Antibody Fv design against a Frankia J domain-containing protein

The binder covers a mostly helical surface on its target, a J domain-containing protein from Frankia. Alanine, valine, leucine and tyrosine side chains offer nonpolar contact there, among many arginines and a few aspartates.

Target sequence, possibly one domain of the protein: MGAKPSLYEVLGVPPDATADQIRHAYRAAARRTHPDAGGSAPAFARVNVAYRVLGDPGLRRRYDLRLADPGRPRTAGPSHPPTGSHHPQAGPYPPGGPHSPGERQAPP

Starting antibody Fv: VH: QVQLVQSGAEVKKPGASVKVSCKASGYTFTSYDINWVRQAPGQGLEWIGWILHEFGLTKYNEKFKGRVTMTRDTSISTAYMELSRLRSDDTAVYYCATSSGLKGFLLEYWGQGTLVTVSS VL: DIQMTQSPSSLSASVGDRVTITCKASQNIDNMLAWFQQKPGKAPKALIYSASSLQSGVPSRFSGSGSGTDFTLTISSLQPEDFATYYCQQDYTSSDTFGQGTKLEIK

Predicted structure:
């Protein structure tokens, strides 16, 4: 059973992508996954969810906390993160490396 | 087709809290956000916030931050909005609304509304 | 936050009239704008999404246009069931901001 792709992987960007890189990647992914372009409705919907979270700095930070602590139960209450130091889950690449999104994911 | 059914009308005193429920049916209650929107008598629509069902992430209108809590129970496809420290100007019809995700973030499906009356 | 301003706040019109309602965003929202219709005692109903795409089941006399900051809802030939309040709503940001509404009344 494979792991569910991160929202970063849905957009095809590294976890340290800038806001501009995320917006650019969103537009490209939305175009590729749109049913009119040969994509699928589920893929298009997933791309939109990814941008709703990653395109908002506050929501992105809270999402990154969930990546850093994947075993934490998700609650229906307030979505305030626990206190303490946080690091987004670093991907296989170092922070501050190339800003290339590199991978343009084809629609599924 | 997607249906959203809300809990019944509430009458509250100032200072109390109210919790409105919104039960969804007719689709997979996983990746969609549930929005809450209110409308005071004779007034326009005012967005309160949303909860993204999959992650439990919330976004609140700053006007309500500190007084609103949005939650969900995935096992019964139900979202909740709780508003605390009620004031008379919180009297409104409260709607839940959601998107299929297929038309971007369009609020395509709306609940019937829940009247909350706050009076002395 | 993005402010959405509708014009006019209200208008009176007769059956058969062409009606135009405008919505102005305080900043560029691309085409990420929807139009809703609401009748008294009822939940809002989606009419238009992505500025110009007609929602399923909505009569073709409704149309939307615009991009960027200036958007228009047009009803080409007003019918008795079209007397309602109309709202625009942006979904460009994660805060779903509504316009203040335009009440369309029978003349």
């Amino acid at each position: 059973m494979g792991a569910k792709p991160s929202l970063y992987e849905v957009l095809g960007v590294p976890p340290d992508a800038t806001a501009d890189q995320i917006r650019h990647a969103y537009r490209a992914a939305a175009r590729r996954t749109h049913p009119d372009a040969g994509g699928s409705a589920p893929a298009f919907a997933r791309v939109n969810v990814a941008y709703r979270v990653l395109g908002d700095p506050g929501l992105r930070r809270r999402y990154d906390l969930r990546l850093a602590d994947p075993g934490r139960p998700r609650t229906a209450g307030p979505s305030h993160p626990p206190t303490g130091s946080h690091h987004p889950q670093a991907g296989p690449y170092p922070p501050g490396g190339p800003h290339s999104p590199g991978e343009r994911q084809a629609p599924p | 087709q997607v249906q959203l059914v809300q809990s019944g009308a509430e009458v509250k005193k100032p200072g109390a809290s109210v919790k409105v429920s919104c039960k969804a049916s007719g689709y997979t209650f996983t990746s969609y956000d549930i929005n809450w929107v209110r409308q005071a008598p004779g007034q326009g629509l005012e967005w309160i916030g949303w909860i993204l069902h999959e992650f439990g992430l919330t976004k609140y209108n700053e006007k309500f931050k500190g007084r609103v809590t949005m939650t969900r129970d995935t096992s019964i496809s139900t979202a909740y909005m709780e508003l605390s420290r009620l004031r008379s100007d919180d009297t409104a019809v409260y709607y839940c609304a959601t998107s299929s995700g297929l038309k971007g973030f369009l609020l395509e499906y709306w609940g019937q509304g829940t009247l909350v009356t706050v009076s002395s | 936050d993005i402010q959405m301003t509708q014009s006019p706040s209200s208008l009176s019109a007769s059956v058969g009239d062409r009606v135009t309602i405008t919505c102005k965003a305080s900043q560029n929202i691309d085409n990420m704008l929807a139009w809703f219709q609401q009748k008294p005692g009822k939940a809002p109903k989606a009419l238009i999404y992505s500025a110009s795409s007609l929602q399923s089941g909505v009569p073709s006399r409704f149309s939307g246009s615009g991009s960027g900051t200036d958007f228009t809802l047009t009803i080409s030939s007003l019918q008795p069931e079209d007397f309602a309040t109309y709202y625009c709503q942006q979904d460009y940001t994660s805060s779903d901001t509504f316009g203040q509404g335009t009440k369309l009344e029978i003349k």

Binder residues carry H: for the heavy chain or L: for the light chain, and residues without a prefix belong to the target. Numbering is sequential along each chain rather than by an antibody scheme. Every structure and every gain, loss or tie described here is computed, not measured.

At the start, the second heavy-chain binding loop, CDR-H2, lies against Val49, Val53, Leu59 and Tyr63, while CDR-H3 reaches Ala41, Asn48 and Arg52. The light chain pairs acidic side chains with Arg27 and Arg52.

Candidate 1. Relative to the starting design, changing H:tryptophan 50 to tyrosine and H:leucine 102 to methionine seems to leave predicted complex formation about the same. The smaller aromatic ring still rests on Arg52 and Leu59, and the methionine keeps Ala41 while also reaching Pro35. The pose shifts, and H:Leu52 loses Val49. Both replacements keep the character of the original side chain, which may explain the tie. The start remains the working design.

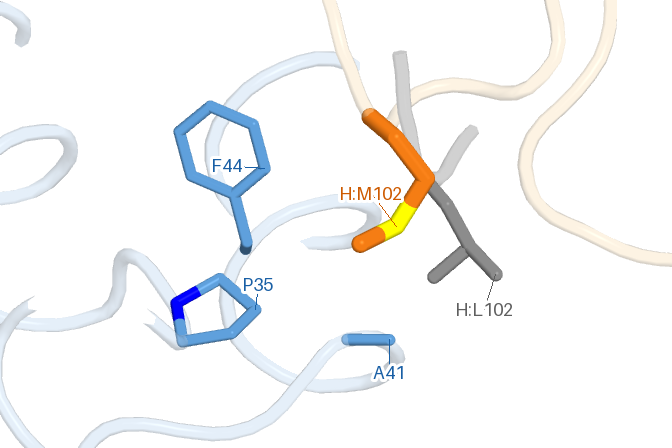
H:leucine 102 to methionine beside Pro35, Ala41 and Phe44, with the old side chain gray, the new one orange and target residues blue. The close-ups each come from a single predicted structure, whose polar contacts are dashed; the text counts only contacts that most of the models share.

Candidate 2. With H:glycine 101 to serine, H:phenylalanine 105 to glutamate and L:tyrosine 92 to phenylalanine in place, the binder is predicted to fall far behind the working design. No reliable placement on the target emerges. H:Gly101 and L:Tyr92 only graze the target in the working design, whereas H:Phe105 lies against Asn48 and Arg52. Losing that ring is a plausible cause, but the three effects cannot be separated.

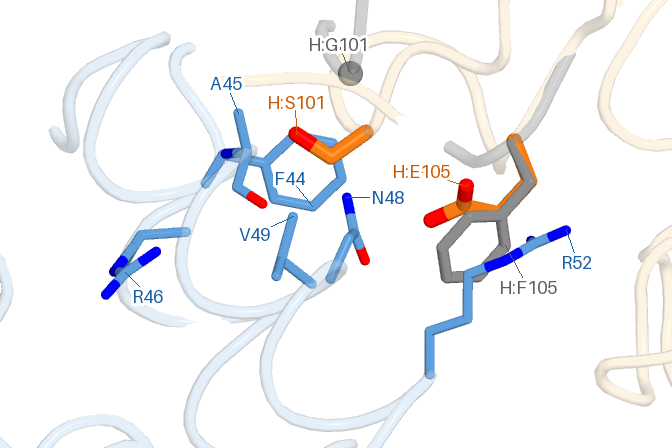
Overlay of H:phenylalanine 105 to glutamate and H:glycine 101 to serine near Ala45, Asn48, Val49 and Arg52.

Candidate 3. For H:glutamate 54 to tyrosine, the predicted binding outlook is likely negative. The glutamate forms salt bridges with Lys4 and Arg46, and the tyrosine variant cannot be positioned with confidence. A neutral ring cannot supply that charge pairing, which probably accounts for the decline. The glutamate stays.

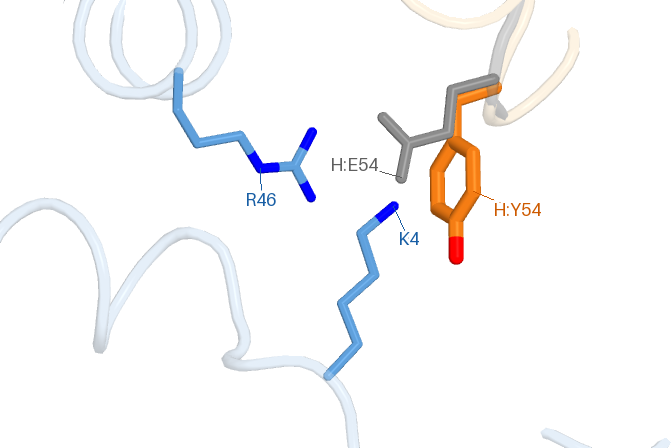
Overlay of H:glutamate 54 to tyrosine near Lys4 and Arg46.

Candidate 4. What is modeled here is H:phenylalanine 105 to valine, and it appears to impair binding. The phenylalanine covers Asn48 and Arg52; with valine, the binding geometry becomes uncertain. A short, branched side chain probably cannot span the same surface, and the change is dropped.

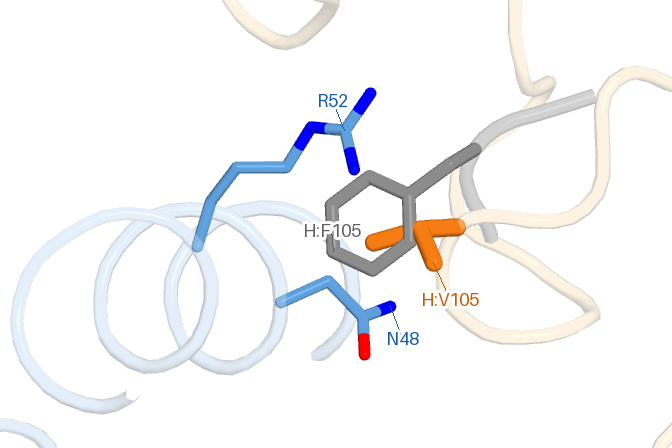
H:phenylalanine 105 to valine beside Asn48 and Arg52.

Candidate 5. Changing H:glycine 101 to proline produces tighter predicted binding than the working design. The glycine only brushes Phe44, Ala45 and Asn48. The proline sits against Ala45 and Val49 and makes a backbone hydrogen bond to Asn48, and in the shifted pose H:Leu102 also gains Ala45. Its compact nonpolar ring seems to suit these small helix side chains, and it may also stiffen the loop. This becomes the working design.

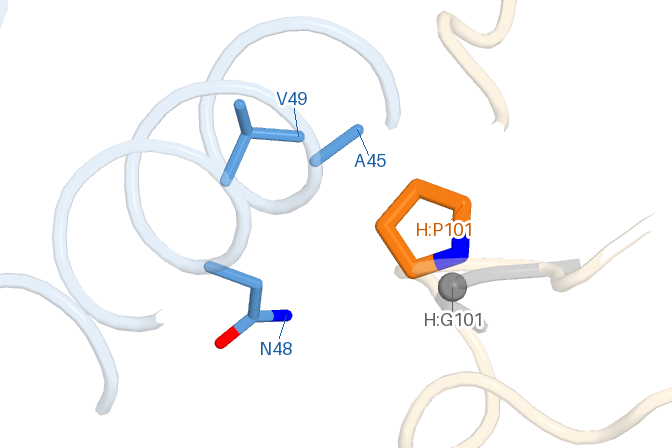
H:glycine 101 to proline beside Ala45, Asn48 and Val49.

Candidate 6. Relative to the working design, H:phenylalanine 29 to methionine seems to leave modeled complex formation unaffected. The phenylalanine has only a glancing contact with Pro42, and the methionine has no consistent one. The pose shifts and H:Leu57 picks up Arg66, with no evident benefit. The position looks peripheral, and the phenylalanine stays.

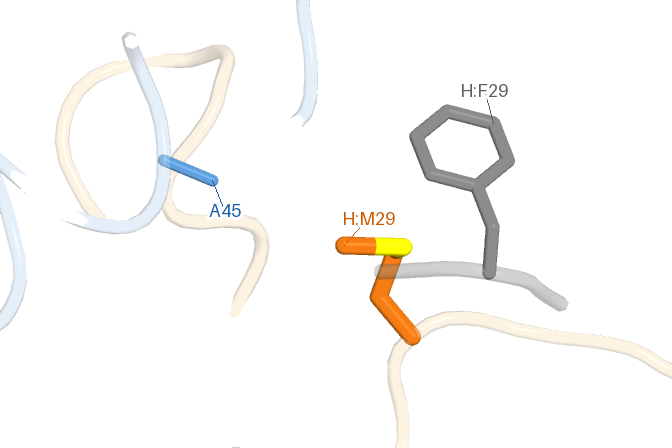
Overlay of H:phenylalanine 29 to methionine, with Ala45 drawn.

Candidate 7. With H:phenylalanine 105 to isoleucine in place, the binder is expected to underperform the working design by a wide margin. The ring now contacts Val49 as well as Asn48 and Arg52, while the isoleucine variant has no dependable pose. Hydrophobicity alone appears insufficient here, and the change is set aside.

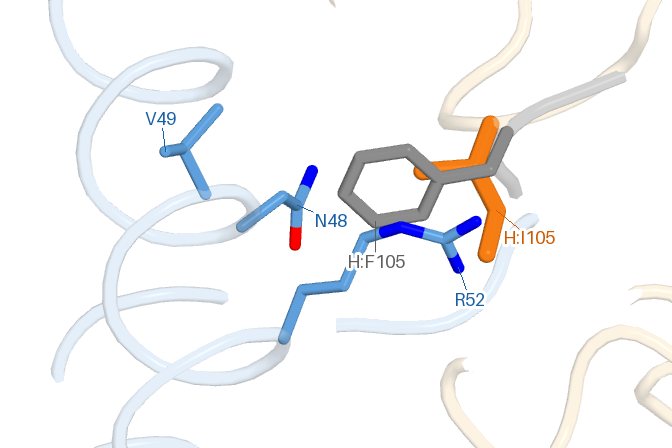
Overlay of H:phenylalanine 105 to isoleucine near Asn48, Val49 and Arg52.

Candidate 8. For H:phenylalanine 105 to leucine, the computed binding outlook is strongly negative. Packing against Asn48, Val49 and Arg52 again gives way to an unresolved complex. Leucine branches farther from the backbone than valine or isoleucine, so the shared problem is more likely the missing flat aromatic face, which can lie along amide and arginine groups. The phenylalanine is retained.

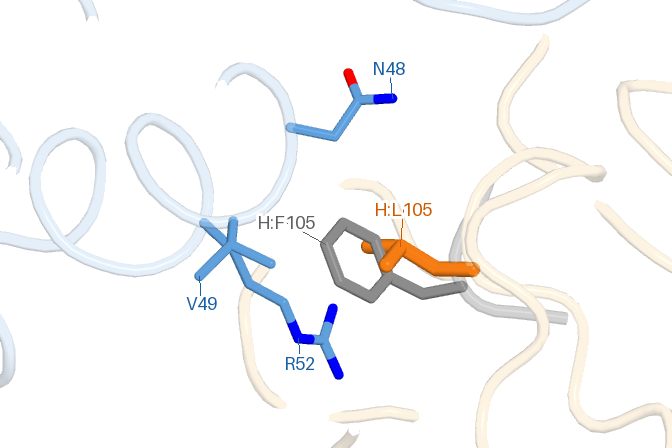
Overlay of H:phenylalanine 105 to leucine near Asn48, Val49 and Arg52.

Candidate 9. The modeled change is H:threonine 58 to isoleucine, and it appears to enhance binding. The threonine's backbone hydrogen bond to Arg62 disappears, and the isoleucine only skims Leu59. As the pose shifts, H:Asp33 also loses its salt bridge with Arg52. These contacts do not explain the gain. The isoleucine joins the working design.

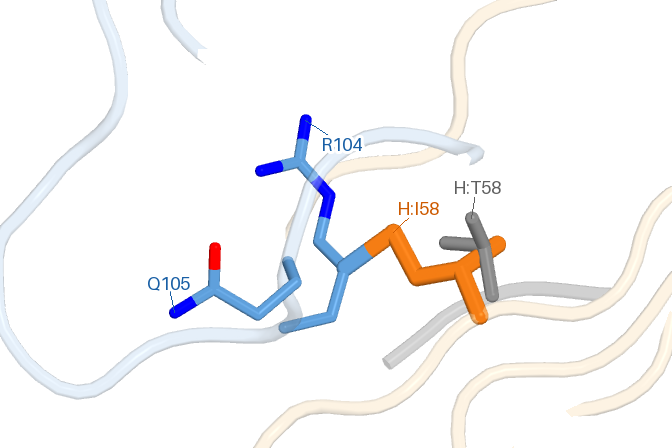
Overlay of H:threonine 58 to isoleucine, with target Arg104 and Gln105 drawn.

Candidate 10. Changing H:leucine 102 to glutamate produces much looser predicted binding than the working design. The leucine rests on Ala41 and Ala45, and the variant finds no convincing placement. Alanines offer no partner for a charge, which may make glutamate costly in this particular sequence background. The change is not adopted here.

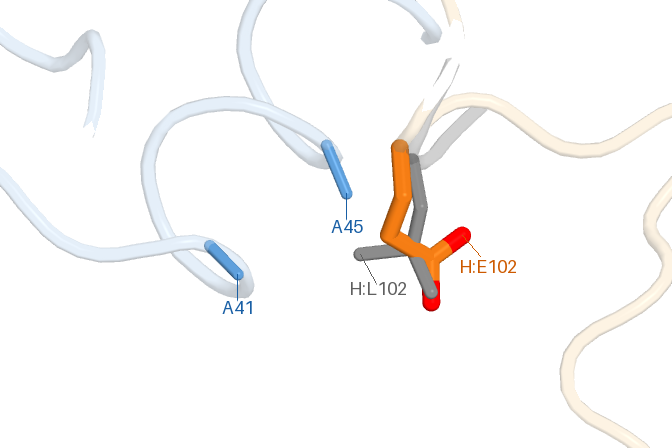
Overlay of H:leucine 102 to glutamate near Ala41 and Ala45.

Candidate 11. Relative to the working design, H:glutamate 54 to isoleucine, H:leucine 57 to isoleucine and H:isoleucine 58 to leucine together seem to strongly disfavor predicted complex formation. The binder adopts a different pose. H:Ile54 touches Pro94 in place of the salt bridge with Arg46, H:Ile57 keeps Val53 but trades Arg62 for Leu59, and H:Leu58 makes a backbone hydrogen bond to Arg62. The lost charge pair echoes candidate 3, though the other changes may contribute. None is kept.

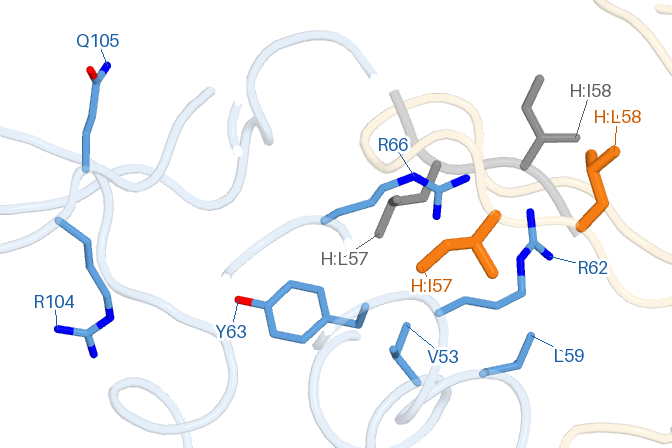
H:leucine 57 to isoleucine and H:isoleucine 58 to leucine near Val53, Leu59, Arg62, Tyr63 and Arg66.

Candidate 12. With H:leucine 102 to glutamate and L:aspartate 96 to leucine in place, the binder is predicted to do far worse than the working design. The changes remove the leucine that covers Ala41 and Ala45 and the aspartate that pairs with Arg52, and no trustworthy pose results. The glutamate alone is already very unfavorable in this background, so little can be inferred about L:Leu96. The working design stands.

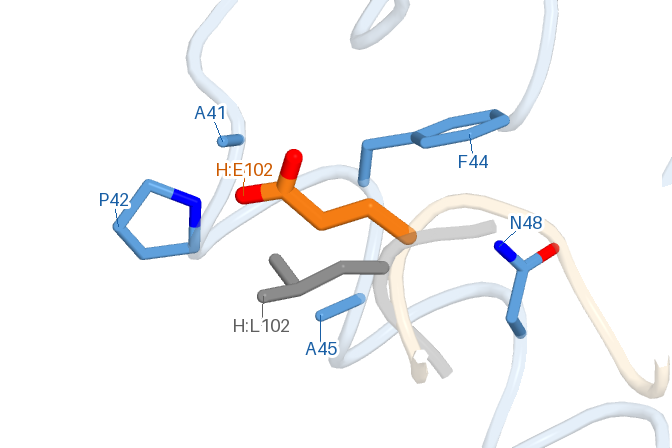
Overlay of H:leucine 102 to glutamate near Ala41, Pro42, Phe44, Ala45 and Asn48.

Candidate 13. For H:leucine 57 to asparagine, H:proline 101 to tyrosine and L:tyrosine 92 to glutamate, the predicted binding outlook is sharply negative. The original residues supply, respectively, packing on Val53 and Arg62, the close fit at Ala45, Asn48 and Val49, and a hydrogen bond to Arg23. The variant's placement is too uncertain to read new contacts. Lost nonpolar contact and crowding by the new tyrosine are both possible causes. All three changes are discarded.

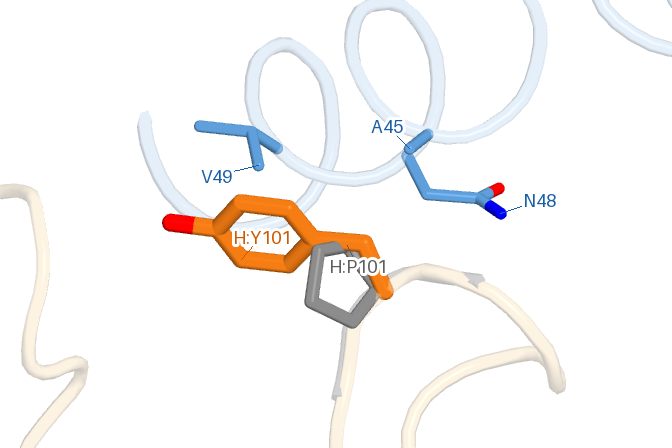
Overlay of H:proline 101 to tyrosine near Ala45, Asn48 and Val49.

Candidate 14. What is modeled here is H:leucine 57 to phenylalanine, H:leucine 102 to glutamate and L:asparagine 31 to isoleucine, and the set appears to enhance binding. H:Phe57 keeps Val53 and Arg62 and adds Leu59, Tyr63 and Arg66. H:Glu102 lies on the same two alanines as the leucine, and L:Ile31 grazes Arg31 where the asparagine has no stable contact. In the shifted pose, H:Leu52 gains Arg52, H:Phe55 gains Val53 and L:Asn28 makes a backbone hydrogen bond to Arg27. The salt bridge from L:Asp30 to Arg27 and the hydrogen bond from L:Tyr92 to Arg23 are lost. The broader aromatic packing is a plausible contributor, but no change is isolated, and the glutamate's earlier cost may be either relieved or outweighed. All three enter the working design.

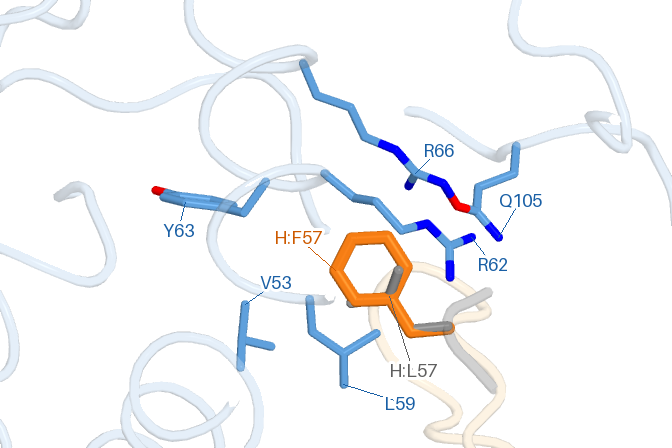
Overlay of H:leucine 57 to phenylalanine near Val53, Leu59, Arg62, Tyr63 and Arg66.

Candidate 15. Changing H:phenylalanine 105 to leucine and L:serine 53 to lysine produces far looser computed binding than the working design. The binder sits differently, with the leucine keeping Arg52 but losing Asn48 and Val49. The serine's hydrogen bond to Asp36 goes, and the lysine finds no lasting partner despite its complementary charge. Candidate 8 suggests that losing the ring could be enough to explain this. Neither change is kept.

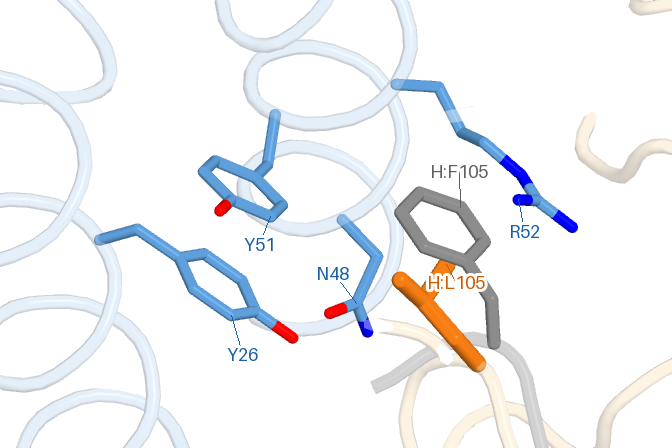
Overlay of H:phenylalanine 105 to leucine near Tyr26, Asn48, Tyr51 and Arg52.

Candidate 16. Relative to the working design, L:asparagine 28 to aspartate with L:aspartate 96 to leucine seems to favor predicted complex formation. L:Asp28 keeps the backbone hydrogen bond to Arg27 and adds a salt bridge with it. L:Leu96 gives up the salt bridge with Arg52 and only brushes that residue as the pose shifts. The new charge pair may be worth more than the old one, though neither change is tested alone. Both are carried forward.

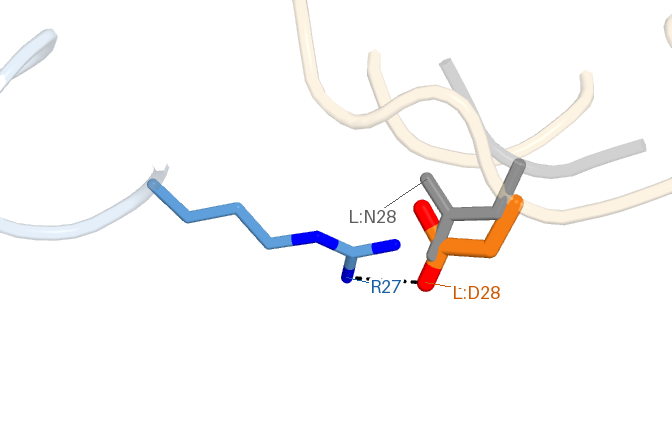
L:asparagine 28 to aspartate beside Arg27.

Candidate 17. With L:isoleucine 31 to glycine and L:tyrosine 92 to phenylalanine in place, the binder is predicted to underperform the working design. In that design, L:Ile31 rests on Arg31, and L:Tyr92 lies among Arg23, Tyr26, Arg27 and Tyr51 while hydrogen bonding to Arg27. The glycine makes no regular contact, and the phenylalanine keeps only Arg23 and Tyr51. The shifted pose also costs L:Asp28 its backbone hydrogen bond to Arg27 and L:Asp30 a salt bridge with Arg31. The isoleucine side chain, the tyrosine hydroxyl or both may help seat the light chain, and both stay.

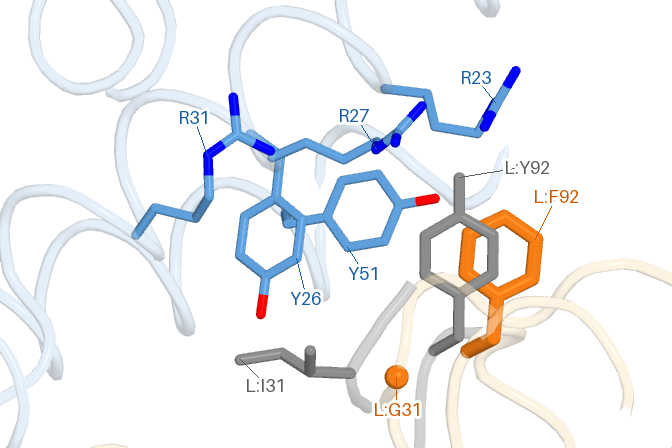
L:tyrosine 92 to phenylalanine and L:isoleucine 31 to glycine near Arg23, Tyr26, Arg27, Arg31 and Tyr51.

The best design overall is candidate 16, predicted to bind far better than the start. It carries H:Phe57, H:Ile58, H:Pro101, H:Glu102, L:Asp28, L:Ile31 and L:Leu96, and its interface is modeled with confidence.

Final sequence: VH: QVQLVQSGAEVKKPGASVKVSCKASGYTFTSYDINWVRQAPGQGLEWIGWILHEFGFIKYNEKFKGRVTMTRDTSISTAYMELSRLRSDDTAVYYCATSSPEKGFLLEYWGQGTLVTVSS VL: DIQMTQSPSSLSASVGDRVTITCKASQDIDIMLAWFQQKPGKAPKALIYSASSLQSGVPSRFSGSGSGTDFTLTISSLQPEDFATYYCQQDYTSSLTFGQGTKLEIK

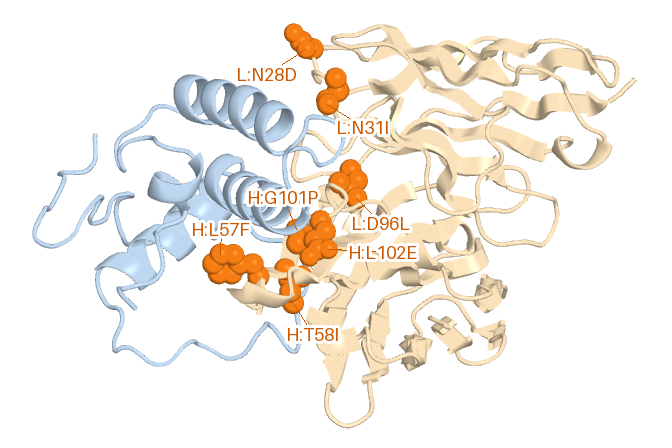
The whole final complex, with the target pale blue, the binder pale orange and side chains that differ from the start as orange spheres.

Against this target, the predictions favor heavy-chain rings laid on the helices. The clearest case is phenylalanine at H:105, over Asn48, Val49 and Arg52. Proline at H:101 suits Ala45 and Val49. Phenylalanine at H:57, introduced with other changes, covers the patch around Val53 and Tyr63 alongside H:Phe55. Isoleucine at H:58 is favored for reasons the contacts do not reveal.

Around that center, the predictions favor acidic side chains that meet a basic partner: H:Glu54 with Lys4 and Arg46 and, with less direct support, L:Asp28 with Arg27 and L:Asp30 with Arg31. They also favor keeping L:Tyr92 and L:Ile31 together against the helix bearing Arg27 and Arg31.

They argue against aliphatic replacements at H:105 and against removing the charge at H:54. An arginine-rich target does not appear to reward acid everywhere: glutamate at H:102, facing alanines, is strongly disfavored alone and is accepted only in combination, while two salt bridges to Arg52 disappear in candidates with better predicted binding.